Client: What is the target, and where is its site?

Consultant: It is the toxin YafO from Gammaproteobacteria. The site spans several strands and the neighbouring helices and loops.

Client: These are the sequences of the target and a 93-residue minibinder.

Target: MDAVFDELADQSPGLRDALVEDFRRFIESGKTDYPNYFGRQSIYNFPVEAERAHLCHMHLALPPRTFSKGRSLMDRTNPRDPEQDACLVYCEHYLWEGRVLLLNILYPDAHGKARNKRLMRYLAREAQAFQDS

Starting binder: MTARERRERYLREIMQIILEVLAATGGGPDVDAEQLALLFRANLSDEEFARLMRLIQQYFMYNDDYDEDSRDPAYQYLRELYKQLEQVARARR

Predicted structure:
Amino acid sequence: MDAVFDELADQSPGLRDALVEDFRRFIESGKTDYPNYFGRQSIYNFPVEAERAHLCHMHLALPPRTFSKGRSLMDRTNPRDPEQDACLVYCEHYLWEGRVLLLNILYPDAHGKARNKRLMRYLAREAQAFQDS
Amino acid sequence: MTARERRERYLREIMQIILEVLAATGGGPDVDAEQLALLFRANLSDEEFARLMRLIQQYFMYNDDYDEDSRDPAYQYLRELYKQLEQVARARR
Repeated sequence: MDAVFDELADQSPGLRDALVEDFRRFIESGKTDYPNYFGRQSIYNFPVEAERAHLCHMHLALPPRTFSKGRSLMDRTNPRDPEQDACLVYCEHYLWEGRVLLLNILYPDAHGKARNKRLMRYLAREAQAFQDS
Repeated sequence: MTARERRERYLREIMQIILEVLAATGGGPDVDAEQLALLFRANLSDEEFARLMRLIQQYFMYNDDYDEDSRDPAYQYLRELYKQLEQVARARR
């Protein structure tokens, strides 16, 4: 599992390391072993380069927030309030099961940031290079 | 293949599994998600059950992440089914 994070230096101490370890377990378990701060996953449909590279995001409840223990992973979406809107950007290799690349955490206003074509094309190029390796 | 095409493919695979189990057990179209999850637990091997869970996860991956209020009956049924499957899977541990 490869992880590249440009924005984690400004997060809570240890968050990057915890996220990497937790995400590894999540993938290896077939997405059945996950902590309370992991949320719903979805692909990006925009721009077309992100869709082609299978660029994905996962909602994160950044500390001190967590998702309720009883919520299904499929229901764990952040409120639309920009201050609560954080997402992990990642991709899974289309051929090699278990190979993933962690690209960035978008916060605040993760969904608003995902409308930025320059940012998303950059992330999509990194994802495409990973898919092609 | 587009996100919509991938979503539709996963839906077809899931529906094939549902129809096979209903045919094998004599279940009708009025089975609710809780009853169907129990039928799957009783009639699928551990490997088949895990595959079903992954197919449903993939179906949701290729849907919008704020579509929890979708009026699509198939989406709403599969969302409830997945919750029931999670409960059945946890009960085994």

Consultant: Every structure and binding effect here is a computational prediction, not an experimental measurement.

Client: What does A89F do in the binder's fourth helix?

Consultant: It is predicted to be helpful. Ala89 has no lasting target contact, whereas phenylalanine rests against the target's Thr32, probably bridging a gap that a methyl group cannot. The replacement is carried forward.

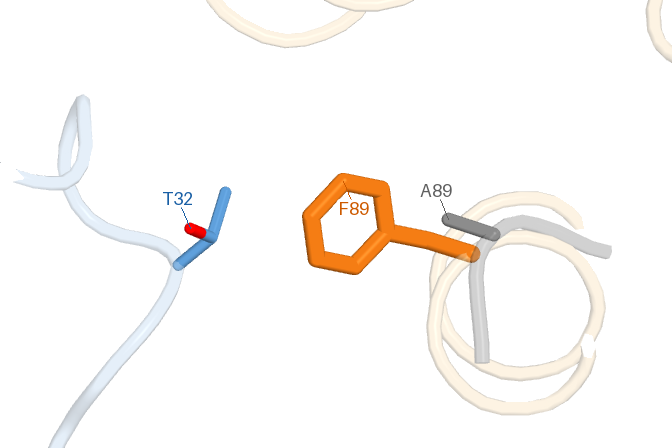
A89F beside Thr32, with the old side chain gray, the new one orange and target residues blue. Only one of the repeated predictions is pictured each time, with dashes for its possible hydrogen bonds; the discussion ignores those that don't recur across predictions.

Client: And D64V, in the loop after the third helix?

Consultant: Against the best design so far, it is predicted to be very harmful. Asp64's backbone hydrogen-bonds to the target's Arg40. Valine instead lies against Ile43 and Asn45, and the binder's Asn63 and Asp65 lose contacts with Ser42, suggesting a displaced loop.

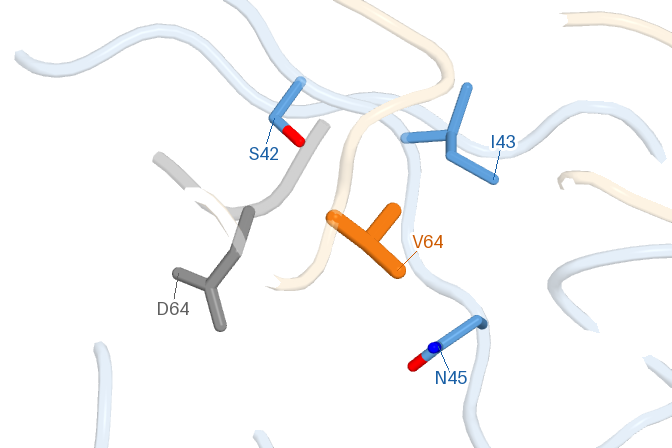
D64V with the target's Ser42, Ile43 and Asn45.

Client: What about E86Q, in the fourth helix?

Consultant: The prediction is strongly harmful. Glu86 hydrogen-bonds to the target's Tyr34, Ser72 and Leu73 backbone. Glutamine retains only the Tyr34 bond, perhaps because a neutral amide accepts hydrogen bonds less well than a carboxylate.

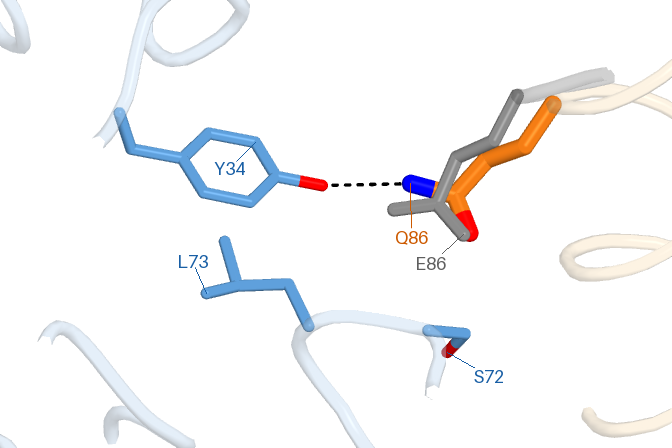
E86Q with the target's Tyr34, Ser72 and Leu73.

Client: How does D64M fare in the loop?

Consultant: It is predicted to be harmful, though less so than valine. Methionine touches the target's Asn45, but the backbone bond to Arg40 again disappears. Aspartate may support a loop shape that neither hydrophobic residue maintains.

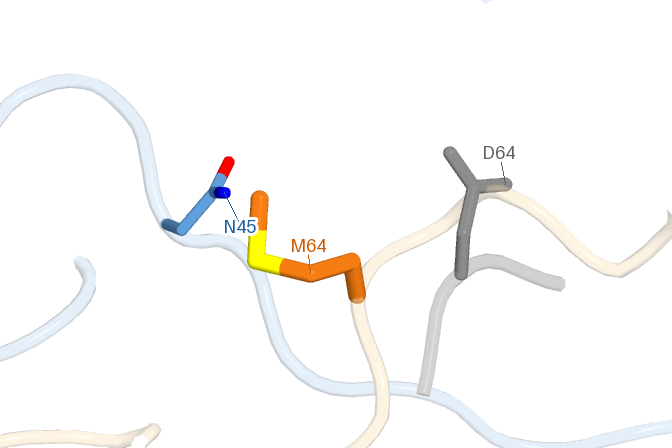
D64M beside the target's Asn45.

Client: And D65Q, next door?

Consultant: That variant is predicted to be severely harmful. Asp65 sits against the target's Arg40, Ser42 and His59, and hydrogen-bonds to His57, His59 and His111. Glutamine merely grazes Ile43, and neighbouring loop bonds break. The histidine cluster seems to suit a short acid.

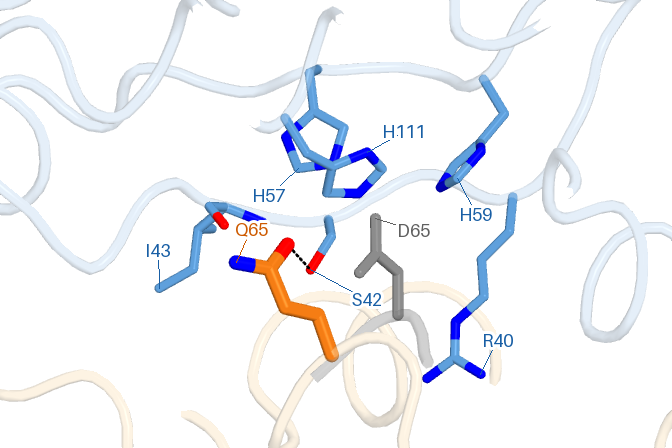
D65Q with the target's Arg40, Ser42, Ile43, His57, His59 and His111.

Client: What happens with E86R?

Consultant: A very harmful effect is predicted. Arginine still leans on the target's Ser72 but loses glutamate's hydrogen bonds, and the binder's Phe89 leaves Thr32. A side chain that donates hydrogen bonds is probably a poor substitute for an acceptor here.

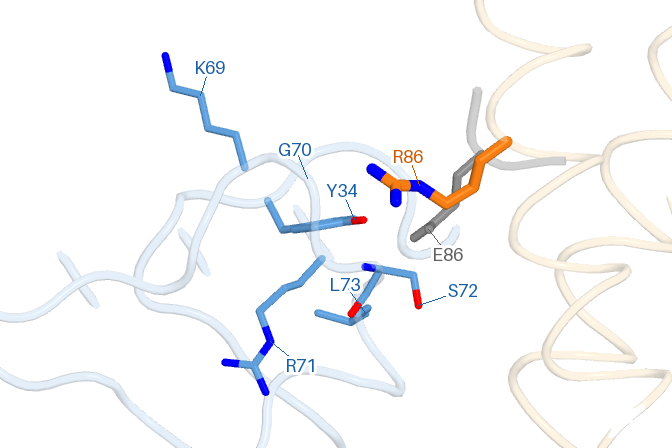
E86R with the target's Tyr34 and the stretch from Lys69 to Leu73.

Client: What of Y66D, in the loop?

Consultant: It is predicted to be harmful. Tyr66 nestles against the target's His59, Thr77, Arg80 and His111 and hydrogen-bonds to the Asn78 backbone. Aspartate trades all this for a salt bridge with Arg80, which apparently cannot make up for the broad ring.

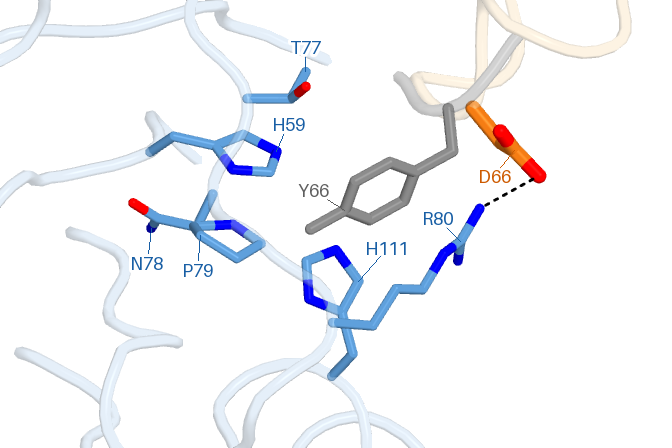
Y66D with the target's His59, His111 and Thr77 through Arg80.

Client: And R93K, at the binder's C-terminus?

Consultant: This replacement is predicted to be harmless, with no real change. Arg93 only brushes the target's Thr32 and lysine makes no lasting contact, so little seems at stake. Arginine stays, and the best design so far still carries only A89F.

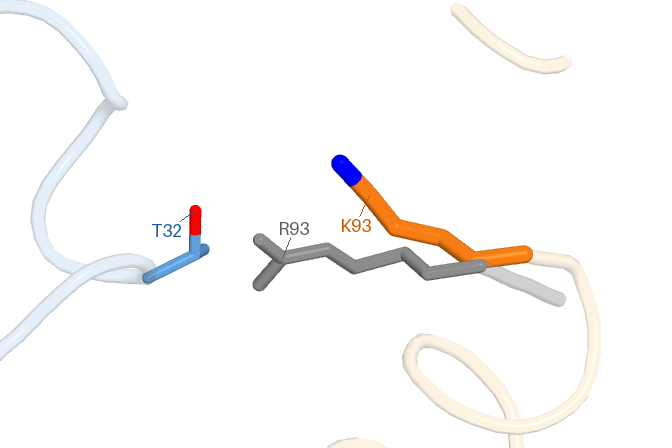
R93K near the target's Thr32.

Client: How about D65K?

Consultant: The predicted effect is harmful. Lysine loses the bonds to the target's histidines and hardly reaches Asn45, while nearby backbone bonds to Arg40 and Ser42 vanish. This fits a preference for an acid, although the contacts don't explain why glutamine fares worse.

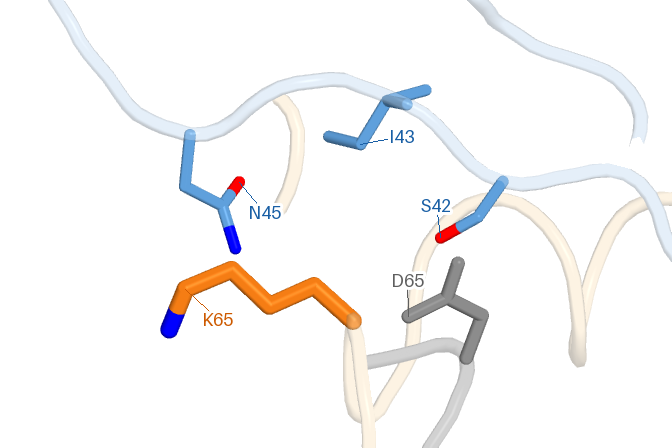
D65K with the target's Ser42, Ile43 and Asn45, the old binder overlaid on the new pose.

Client: Suppose Y66K is combined with K83Q, in the fourth helix?

Consultant: Together they are predicted to be highly harmful. Lys66 keeps none of tyrosine's contacts, while position 83 swaps packing on the target's Ser72 for a hydrogen bond to Asp75. Losing the ring plausibly matters, but the individual effects cannot be separated.

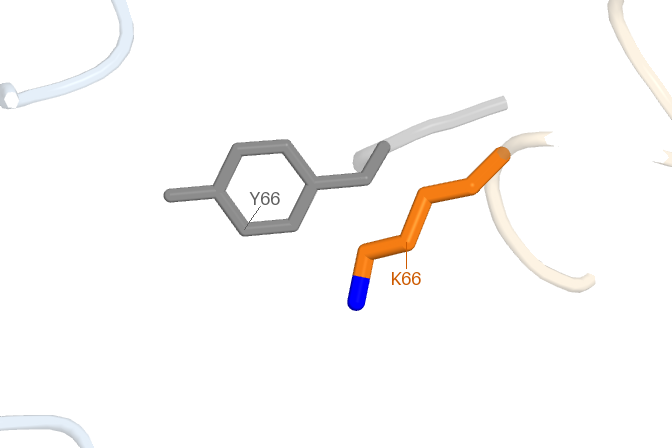
Y66K, the old binder overlaid on the new pose, with no target residue near enough to draw.

Client: And D65E with Y66D?

Consultant: This pair is predicted to be very harmful. Glu65 preserves the bonds to the target's histidines, but Asp66 has no stable contact, and the loop's backbone bonds to Arg40 and Ser42 go. Since Y66D alone costs less, glutamate's extra length may strain the loop in this combination.

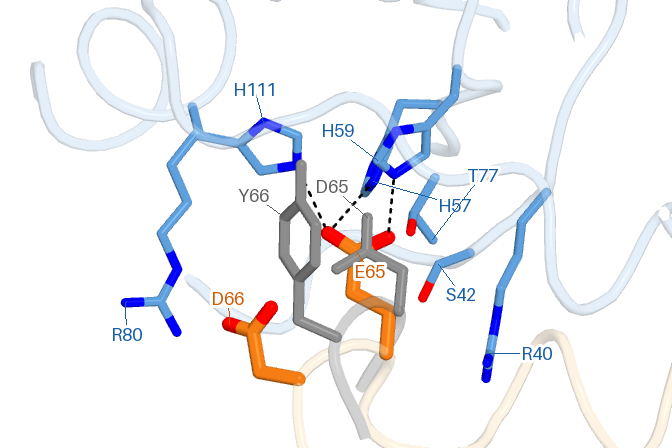
D65E and Y66D with the target's Arg40, Ser42, His57, His59, Thr77, Arg80 and His111.

Client: What about F60H and Y62D, in the third helix?

Consultant: The combination is predicted to be strongly harmful. His60 keeps phenylalanine's backbone bond to the target's Arg40 and its contact with Met74, but stops packing against Arg40. Asp62 scarcely meets Ile43, where tyrosine rested. Reduced hydrophobic contact is a plausible cause, though neither replacement is isolated.

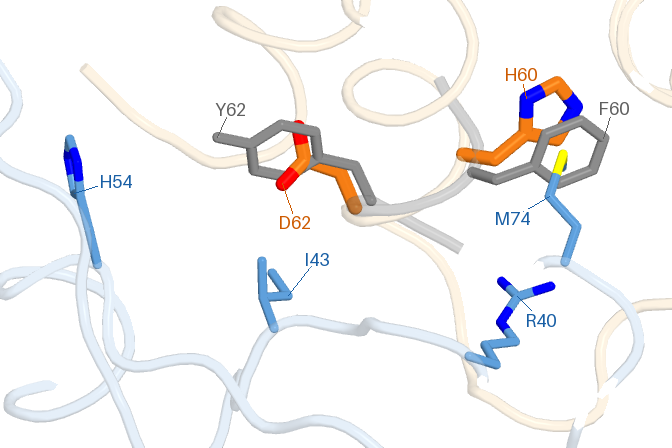
F60H and Y62D with the target's Arg40, Ile43, His54 and Met74.

Client: And M61Q, in that helix, with K83L?

Consultant: Here the prediction is severely harmful. Met61 fits against the target's Gln41, Ser42, Ile43 and Cys56. Glutamine keeps the backbone bond with Ile43 but exchanges that packing for hydrogen bonds to Lys31, Tyr90 and Glu92. Leu83 largely lets go of Ser72. Either change could be responsible, and the new polar bonds apparently don't compensate.

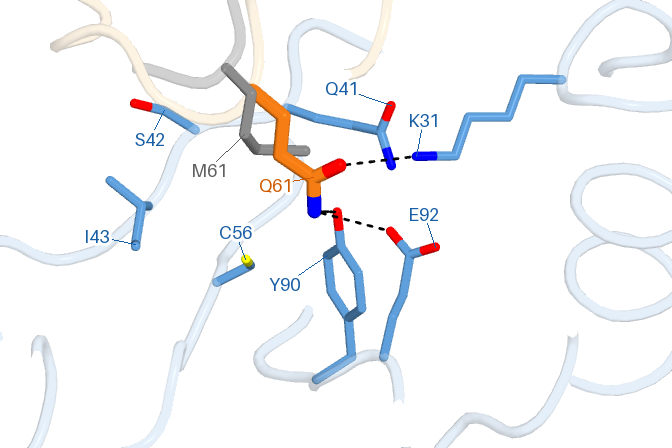
M61Q with the target's Lys31, Gln41, Ser42, Ile43, Cys56, Tyr90 and Glu92.

Client: How do I56L, in the third helix, and D65P fare together?

Consultant: They are predicted to be very harmful. Position 56 has no lasting target contact either way. Pro65 touches the target's Arg40, but its side chain cannot hydrogen-bond to the histidines. That makes proline the likelier cause, although an effect of Leu56 on the fold remains possible.

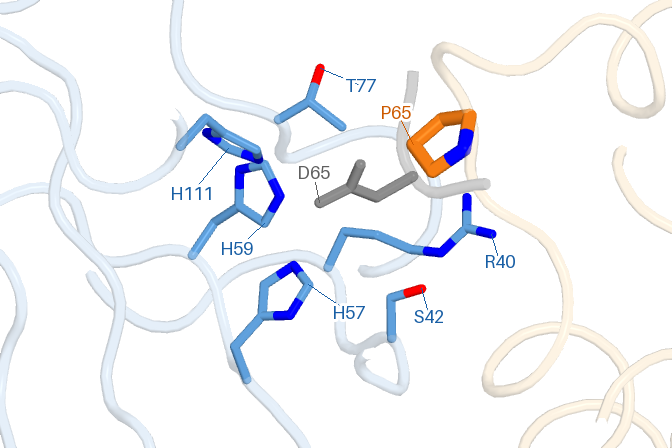
D65P with the target's Arg40, Ser42, His57, His59, Thr77 and His111.

Client: What does E86K do?

Consultant: It is predicted to be harmful. Lysine lies against the target's Ser72 without glutamate's hydrogen bonds, and the binder shifts, losing backbone bonds to Ser42. The carboxylate again appears important, though the contacts leave unclear why lysine costs less than glutamine or arginine.

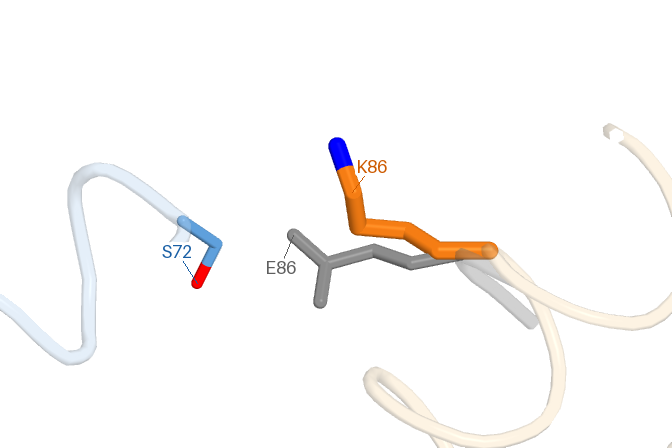
E86K beside the target's Ser72, the old binder overlaid on the new pose.

Client: And Y82F, in the fourth helix?

Consultant: A helpful effect is predicted. Both rings pack against the target's Met74, and tyrosine's hydroxyl has no target partner, so removing it may suit this hydrophobic contact. Elsewhere, the binder's Met53 meets Thr32 and Gln57 bonds to Gln41, although Arg90 approaches the like-charged Arg76. Y82F joins A89F in the best design so far.

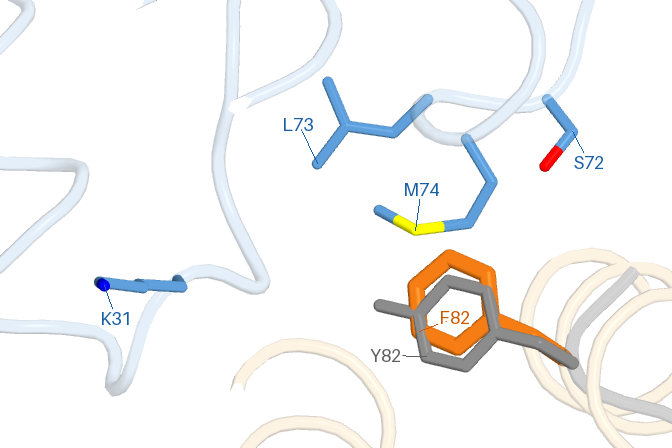
Y82F with the target's Lys31, Ser72, Leu73 and Met74.

Client: What about A50K with M61L, both in the third helix?

Consultant: The pair is predicted to be helpful and is kept. Ala50 only skims the target's Gly30 and Thr32, while the longer lysine packs against Thr32. Leu61 retains methionine's packing partners and backbone bond with Ile43, though not the bond to Ser42. Added reach or a less flexible hydrophobic side chain might explain the gain, but neither can be credited alone.

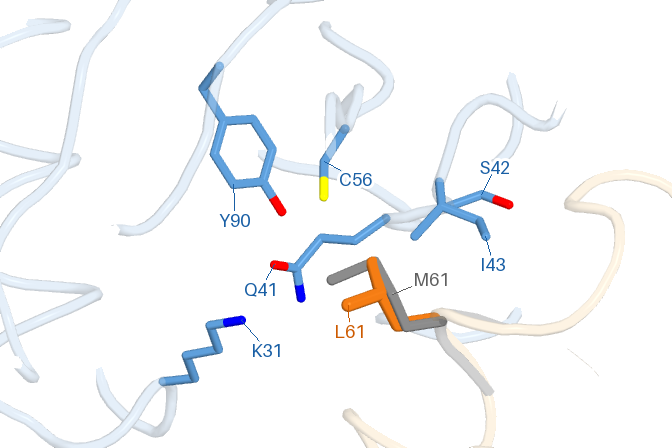
M61L with the target's Lys31, Gln41, Ser42, Ile43, Cys56 and Tyr90.

Client: Which design is best overall?

Consultant: The one carrying A50K, M61L, Y82F and A89F. It is predicted to be far better than the start, with a confidently modelled interface.

Final binder: MTARERRERYLREIMQIILEVLAATGGGPDVDAEQLALLFRANLSDEEFKRLMRLIQQYFLYNDDYDEDSRDPAYQYLRELFKQLEQVFRARR

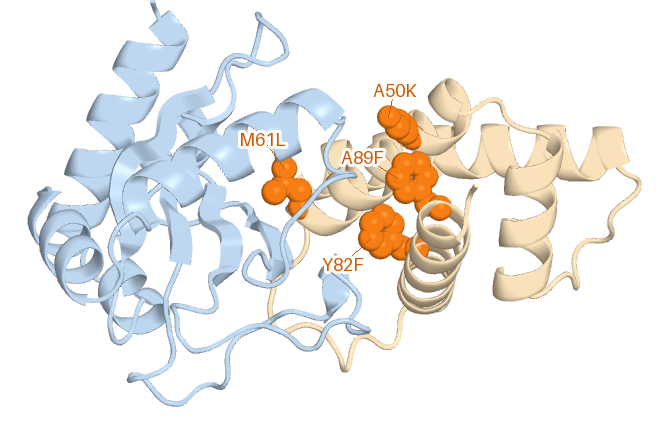
The final complex, target pale blue and binder pale orange, with side chains that differ from the start as orange spheres.

Client: So what does this target want from a binder?

Consultant: The predictions favor a loop with Asp64 holding its backbone against the target's Arg40, the short acid Asp65 engaging His57, His59 and His111, and the aromatic Tyr66 lying against His59, Thr77 and Arg80. In the fourth helix, they favor Glu86 accepting hydrogen bonds around the target's Tyr34 and Ser72, with phenylalanine at 82 against Met74 and at 89 against Thr32.

On evidence from paired replacements only, they also favor aromatics at binder positions 60 and 62, a hydrophobic residue such as leucine at 61, and lysine at 50. They argue against hydrophobic residues at 64, neutral or positive replacements for the acids at 65 and 86, and giving up broad packing at 66 for a charged side chain.